Scientist: The target is an RIIa domain-containing protein from Spiralia: MIDEPYYCSQQIKIPPDLPDVLKQFTKAAIRTQPQDVLAWSAAYFSAMANGEIPPVKDRLEMPSASLKTDTGLTKGLLKVLNRQLGPKKVVPISMIENKWLDLTMPKELFDDLVRIGNFTGYVQWSEFLALAASSIASDITGAMRNICEIVTHDAEGGASKIPFILFKNLYKYLANIDGDISTEDMNAVEEYLQQYSKKQDGYIMPRNFENELCPNLAGSRKK

The starting binder is a nanobody, numbered sequentially along its chain: QVQLVESGGGVVQPGRSLRLSCAASGFLSDIIIVGWYRQAPGKQRELVAGIDLEEDDLNYADSVKGRFTISRDNSKNTMYLQMNSLKPEDTAVYYCAALQFQLSTKFYKYWGQGTQVTVSS

Predicted complex (target, then binder):
Amino acid sequence: MIDEPYYCSQQIKIPPDLPDVLKQFTKAAIRTQPQDVLAWSAAYFSAMANGEIPPVKDRLEMPSASLKTDTGLTKGLLKVLNRQLGPKKVVPISMIENKWLDLTMPKELFDDLVRIGNFTGYVQWSEFLALAASSIASDITGAMRNICEIVTHDAEGGASKIPFILFKNLYKYLANIDGDISTEDMNAVEEYLQQYSKKQDGYIMPRNFENELCPNLAGSRKK
Amino acid sequence: QVQLVESGGGVVQPGRSLRLSCAASGFLSDIIIVGWYRQAPGKQRELVAGIDLEEDDLNYADSVKGRFTISRDNSKNTMYLQMNSLKPEDTAVYYCAALQFQLSTKFYKYWGQGTQVTVSS
């Protein structure tokens, strides 16, 4: 004779929010697709317990078979980091590292970004973001598109507009790290985009600098 | 332009205490973070302790938590680092730093000249 455990809702109380918590966790795991589900799950629930923004992507990203990154870094992962760190503007590098590892992203790429950007102690988040966004782009134009898409307050699929001042600061930051883009070329880009900024309440969007009439963000060879 | 001058370094025995001071002068508006960094011979400069003035948050390196305390006196424009239970591995040049965010777009980092702290038997 096999005795079933006695079960009654009045004697065994299931917290009323537990089913919704588990449902949201499962959706979050599916969207985020962390490489280490167990480590990520610990970070997820720790963030929830502390009232912090959890390390969760908004949606499942489509894999790109034609553009393969060796790093596993995506725009969706950078959007998670930007939600967590962007409001703070300047953060300790250790805080960036902790959030990076909560998403189970490769430590080697983080270390490379720190070395390239010479980040020590407190870090301007927008500069770290720009450098990380450039690592998943083929050129500076793609890097600036990624930045717009990550930082914008527009809905996904919208204009992806950002403040022109932010665009200028990050474009110059990346161009200076590149080293092959002259000050004259940077100024030509800025002058051209100024006209759109004036028409767009101080904002710039990817279609403004991906236009054939815009000076190439990567610069041009002078003849 | 911000000028930072450290003082209070010296040679001390392990287990003893030392207090560093950093006096700030110049254009001090829009400073958002103040802190202490250190650099041991042959190592990279590392953050020891910082104060985020906008969030009222403190940040300490793991190696100094519980032993070091950062504080400031706004009336004197002076920041302090109280270093207790000093260890030989705390031997380094200690730098005062200030981070300034002007015009909501311009970020500047200022350093003092450094003060030597040596912890030896």
């Amino acid at each position: 004779m096999i005795d079933e455990p006695y079960y009654c809702s009045q004697q065994i109380k299931i917290p009323p929010d537990l089913p919704d918590v588990l449902k949201q966790f499962t959706k979050a795991a599916i969207r985020t697709q962390p490489q280490d589900v167990l480590a990520w799950s610990a970070a997820y629930f720790s963030a929830m317990a502390n009232g912090e923004i959890p390390p969760v992507k908004d949606r499942l990203e489509m894999p790109s078979a034609s553009l393969k990154t060796d790093t596993g870094l995506t725009k969706g992962l950078l959007k998670v980091l930007n939600r967590q760190l962007g409001p703070k503007k300047v953060v300790p590098i250790s805080m960036i590292e902790n959030k990076w590892l909560d998403l189970t992203m490769p430590k080697e790429l983080f270390d490379d970004l720190v070395r390239i950007g010479n980040f020590t102690g407190y870090v301007q988040w927008s500069e770290f973001l720009a450098l990380a966004a450039s690592s998943i782009a083929s050129d500076i134009t793609g890097a600036m598109r990624n930045i717009c898409e990550i930082v914008t307050h527009d809905a996904e699929g919208g204009a992806s507009k950002i403040p022109f001042i932010l665009f200028k600061n990050l474009y110059k930051y990346l161009a200076n790290i590149d080293g092959d883009i002259s000050t004259e070329d940077m100024n030509a880009v800025e002058e051209y985009l100024q006209q759109y900024s004036k028409k767009q309440d101080g904002y710039i969007m990817p279609r403004n600098f991906e236009n054939e009439l815009c000076p190439n963000l990567a610069g041009s060879r002078k003849k | 332009q911000v000028q930072l001058v450290e003082s209070g370094g010296g040679v001390v025995q392990p287990g003893r205490s030392l207090r560093l001071s950093c006096a700030a002068s110049g254009f001090l508006s829009d400073i958002i973070i103040v802190g202490w960094y250190r650099q041991a011979p042959g190592k990279q400069r590392e953050l020891v302790a910082g104060i985020d003035l906008e969030e009222d948050d403190l940040n300490y390196a793991d190696s100094v938590k519980g032993r070091f305390t950062i504080s400031r006196d706004n009336s004197k424009n002076t920041m302090y680092l109280q270093m207790n239970s000093l260890k030989p591995e705390d031997t380094a040049v200690y730098y005062c730093a200030a981070l300034q965010f002007q015009l909501s777009t311009k970020f500047y980092k200022y350093w003092g000249q450094g003060t030597q702290v040596t912890v030896s038997s």

Colleague: Every structure here, and every gain, loss or lack of change in binding, is computed rather than measured.

Scientist: For binding to the target, is the F107L variant, in the binder's CDR3, an upgrade or a downgrade?

Colleague: A large predicted upgrade. Phe107 rests against the target's Val90 and Gln124, while leucine keeps only Val90. Gln124 instead meets the binder's Phe101 and forms a backbone hydrogen bond with its Thr105. The smaller hydrophobic side chain may let the loop settle against the target's strands. The swap is carried forward.

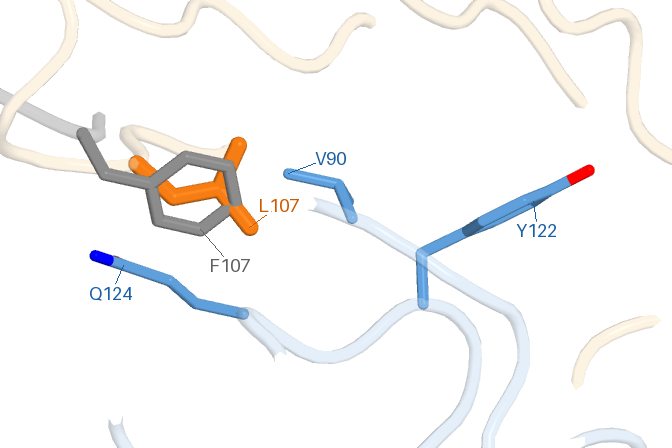
F107L beside Val90, Tyr122 and Gln124, with the old side chain gray, the new one orange and target residues blue. Dashes in these pictures mark polar contacts in a single prediction; the text follows the consensus of the predictions, so the two can differ.

Scientist: What does adding L99H, also in CDR3, do to the strength of the complex?

Colleague: It strengthens it in the predictions. Both side chains touch the target's Tyr122, but histidine's flat, polar ring may suit that aromatic neighbor better. Elsewhere, binder Leu107 reaches target Val123, and binder Arg45 gains a backbone hydrogen bond to target Thr120. His99 stays.

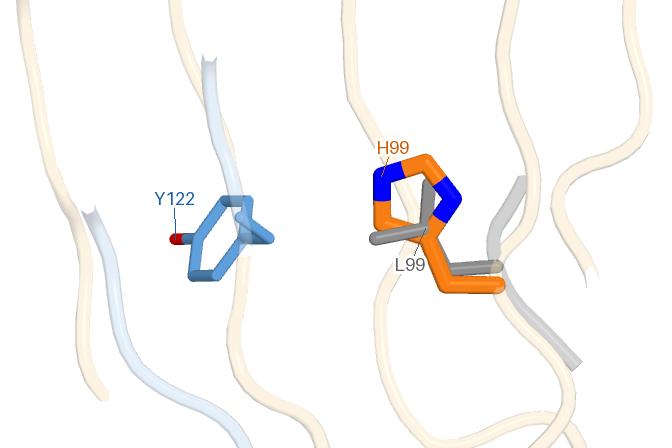
L99H beside the target's Tyr122.

Scientist: Does N59Y, in CDR2, confer improved recognition of the target?

Colleague: Yes, predicted recognition improves. Like asparagine, tyrosine lies against the target's Pro92, and it adds a hydrogen bond to Ser94. An aromatic ring is a good partner for proline, and the longer reach probably helps. The binder's framework Leu47 also meets Pro92, although the Arg45 bond disappears. Tyr59 joins Leu107 and His99 in the best design so far.

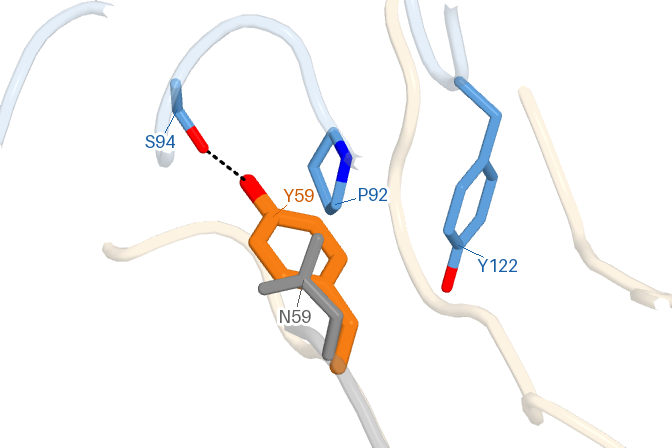
N59Y near the target's Pro92, Ser94 and Tyr122, with the old binder laid onto the new pose.

Scientist: Is it true that K109D, in CDR3, would leave binding unaffected?

Colleague: No, binding is expected to drop. Lys109 hydrogen-bonds to the target's backbone at Thr120 and Tyr122, whereas aspartate finds no lasting contact. It is shorter and cannot donate hydrogen bonds as lysine does, which likely explains the loss. The binder's Leu47 also leaves Pro92, and its Leu107 trades Val123 for Gln124. Lys109 is kept.

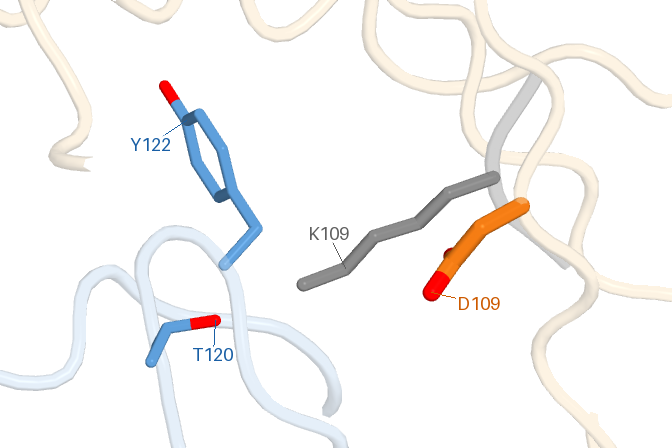
K109D beside the target's Thr120 and Tyr122.

Scientist: Does L107Y disrupt the binder's association with the target?

Colleague: Yes, modelled association is severely disrupted. In the best design so far, Leu107 sits against the target's Val90 and Val123 and makes a backbone hydrogen bond to Gln124. Tyrosine touches Val90 and Gln124, as phenylalanine does, but loses Val123 and that bond. The binder's Phe101 also comes away from Val90 and Gln124, and its Leu47 from Pro92. A large ring seems to unsettle the surrounding fit, so leucine stays.

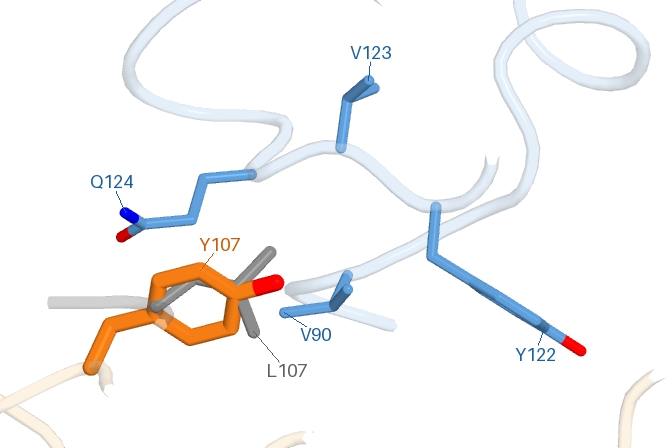
L107Y among the target's Val90, Tyr122, Val123 and Gln124.

Scientist: Suppose I claim that the L107H variant and the best design so far bind about equally. True or false?

Colleague: False; the variant is predicted to bind worse and is set aside. Histidine keeps all of leucine's contacts and also leans on the target's Gln124, so the contacts alone don't explain it. A polar ring may simply be less comfortable against the two valines.

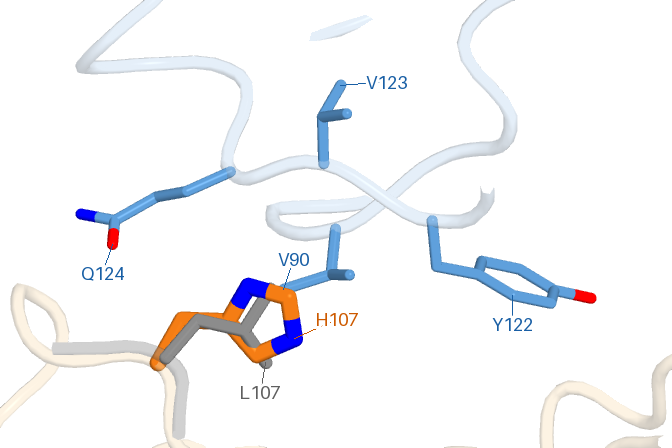
L107H among the target's Val90, Tyr122, Val123 and Gln124.

Scientist: In CDR1, is I33L an upgrade or a downgrade for binding?

Colleague: A large downgrade, as computed. Both isomers touch the target's Val90 and Tyr122, though binder Leu107 loses target Val123. That is little visible change for such a drop. Perhaps isoleucine's branch near the backbone gives a fit that leucine cannot copy. Ile33 remains.

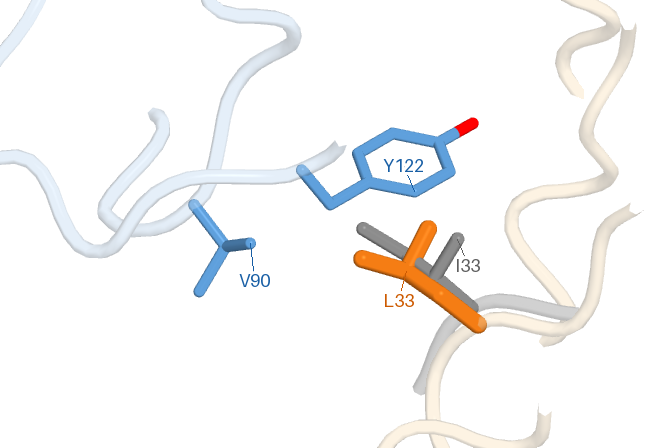
I33L beside the target's Val90 and Tyr122.

Scientist: What does I33F do to the strength of the complex?

Colleague: It is predicted to weaken it greatly, and it is not kept. The variant cannot be placed reliably on the target, so there are no new contacts to compare. The ring may be too bulky for isoleucine's place against Val90 and Tyr122.

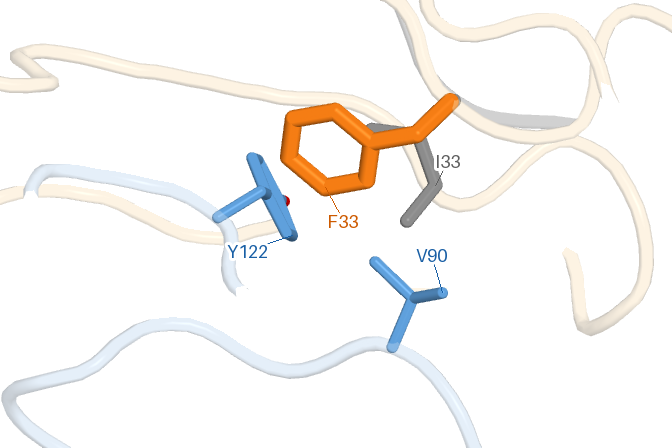
I33F near the target's Val90 and Tyr122, with the variant laid onto the earlier design's pose.

Scientist: Does I33N improve recognition of the target?

Colleague: No, predicted recognition worsens sharply. Asparagine still touches the target's Val90 and Tyr122, but a polar amide is probably a poor substitute for a fitted hydrocarbon. On the binder, His99 loses Tyr122, Phe101 loses Val90, and Thr105 loses its bond to Gln124. New contacts, including a salt bridge from binder Glu54 to target Lys89, do not compensate. Isoleucine stays.

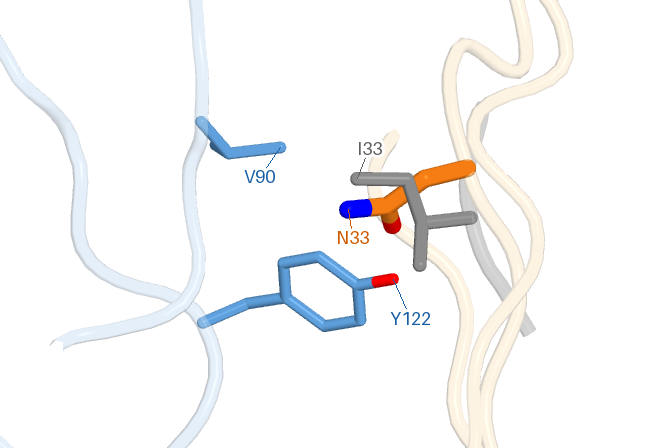
I33N beside the target's Val90 and Tyr122.

Scientist: Back in CDR2, would Y59L leave binding unaffected?

Colleague: No, computed binding falls steeply, and no trustworthy arrangement of the complex emerges. Leucine has neither the ring that tyrosine sets against the target's Pro92 nor a hydroxyl for Ser94, which is a plausible cause. Tyr59 is retained.

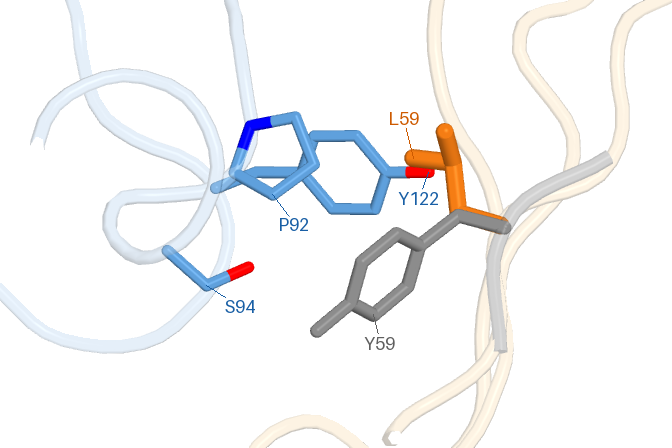
Y59L near the target's Pro92, Ser94 and Tyr122, with the variant laid onto the earlier design's pose.

Scientist: Does L107I, in CDR3, disrupt association with the target?

Colleague: Yes, heavily, according to the predictions. Isoleucine touches the target's Val90 and Gln124 but gives up Val123 and the backbone hydrogen bond. The binder's Phe101 and Leu47 lose the same contacts as with L107Y. Since isoleucine matches leucine in size and is also hydrophobic, the position of the branch appears to matter. The swap is dropped.

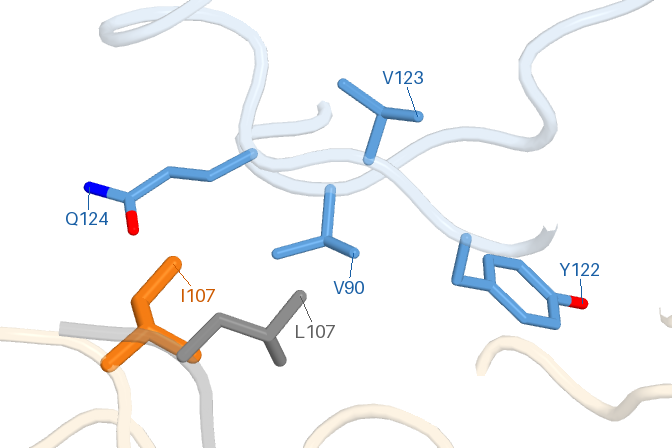
L107I among the target's Val90, Tyr122, Val123 and Gln124.

Scientist: True or false: with T105N, in the same loop, the variant binds about as well as the best design so far?

Colleague: True, they are predicted to bind about equally. Both residues make a backbone hydrogen bond to the target's Gln124, which presumably depends little on which small polar side chain is attached. With no clear gain, Thr105 stays.

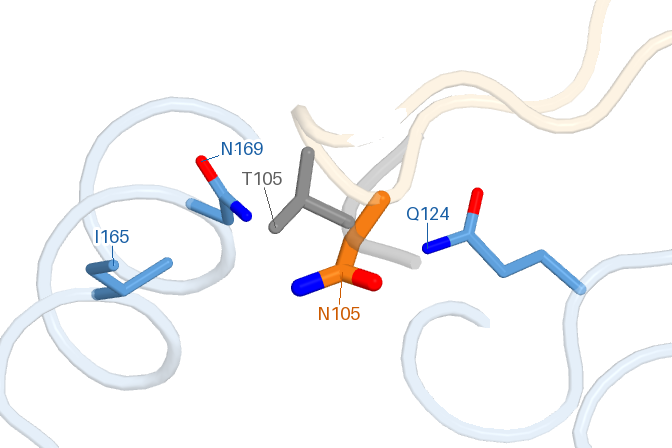
T105N near the target's Gln124, Ile165 and Asn169.

Scientist: Is the I33M variant, in CDR1, an upgrade or a downgrade?

Colleague: A large downgrade in predicted binding, so Ile33 is kept. The variant's position on the target is too uncertain to read contacts from. Methionine is hydrophobic, but its long, flexible chain may not reproduce isoleucine's compact fit against the target's Val90 and Tyr122.

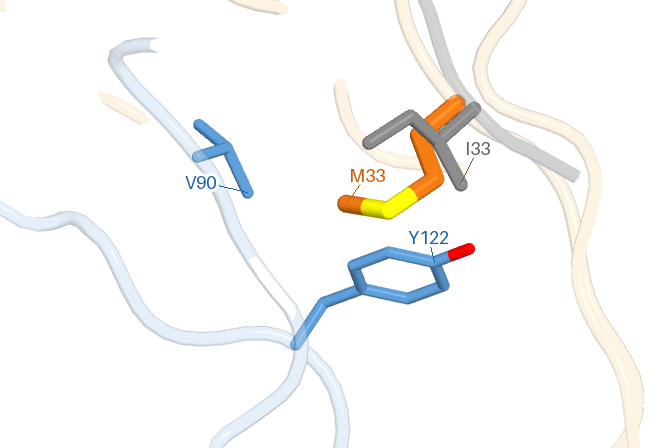
I33M near the target's Val90 and Tyr122, with the variant residue shown at binder position 33.

Scientist: What does L107T do to the strength of the complex?

Colleague: It greatly weakens the modelled complex. Threonine keeps the backbone bond to the target's Gln124, rests against that residue and adds another hydrogen bond to it, but leaves Val90 and Val123. Binder Lys106 loses its salt bridge to target Glu127, binder Lys109 its bond to Thr120, and binder Phe101 its contact with Gln124. The extra bond and a new contact between binder Thr105 and target Leu166 apparently cannot replace all that. Leucine stays.

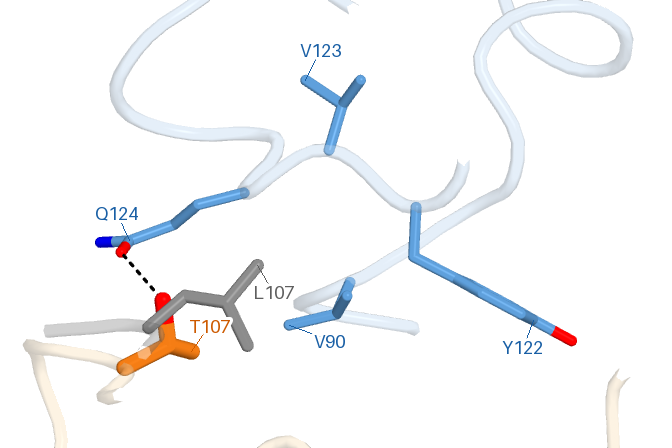
L107T among the target's Val90, Tyr122, Val123 and Gln124.

Scientist: Which design comes out best overall?

Colleague: The one combining F107L, L99H and N59Y, which is predicted to bind far better than the start, with a confidently modelled interface: QVQLVESGGGVVQPGRSLRLSCAASGFLSDIIIVGWYRQAPGKQRELVAGIDLEEDDLYYADSVKGRFTISRDNSKNTMYLQMNSLKPEDTAVYYCAAHQFQLSTKLYKYWGQGTQVTVSS

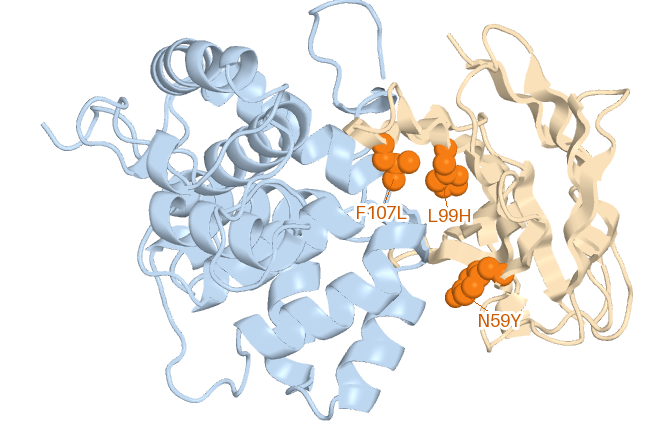
The whole final complex, with the target pale blue, the binder pale orange and the side chains changed by F107L, L99H and N59Y as orange spheres.

Scientist: So what does this target want from a binder?

Colleague: The predictions favor closely fitted side chains over the target strands bearing Val90, Pro92, Tyr122, Val123 and Gln124. On the binder, that means isoleucine at 33 against Val90 and Tyr122, and leucine at 107 against the two valines. Rings are preferred at 99, where histidine meets Tyr122, and at 59, where tyrosine covers Pro92 and bonds to Ser94. Lysine at 109 supplies hydrogen bonds to the target's backbone, while 105 accepts threonine or asparagine. The binder's Ile32, Tyr37, Leu47, Phe101 and Lys106 complete the interface, though no swap tests them.

The predictions argue against aromatic or polar residues at 33 and 107, leucine at 59 and aspartate at 109. They also warn against treating hydrophobic residues as interchangeable: methionine at 33, or exchanging leucine and isoleucine at either 33 or 107, costs a great deal of expected binding.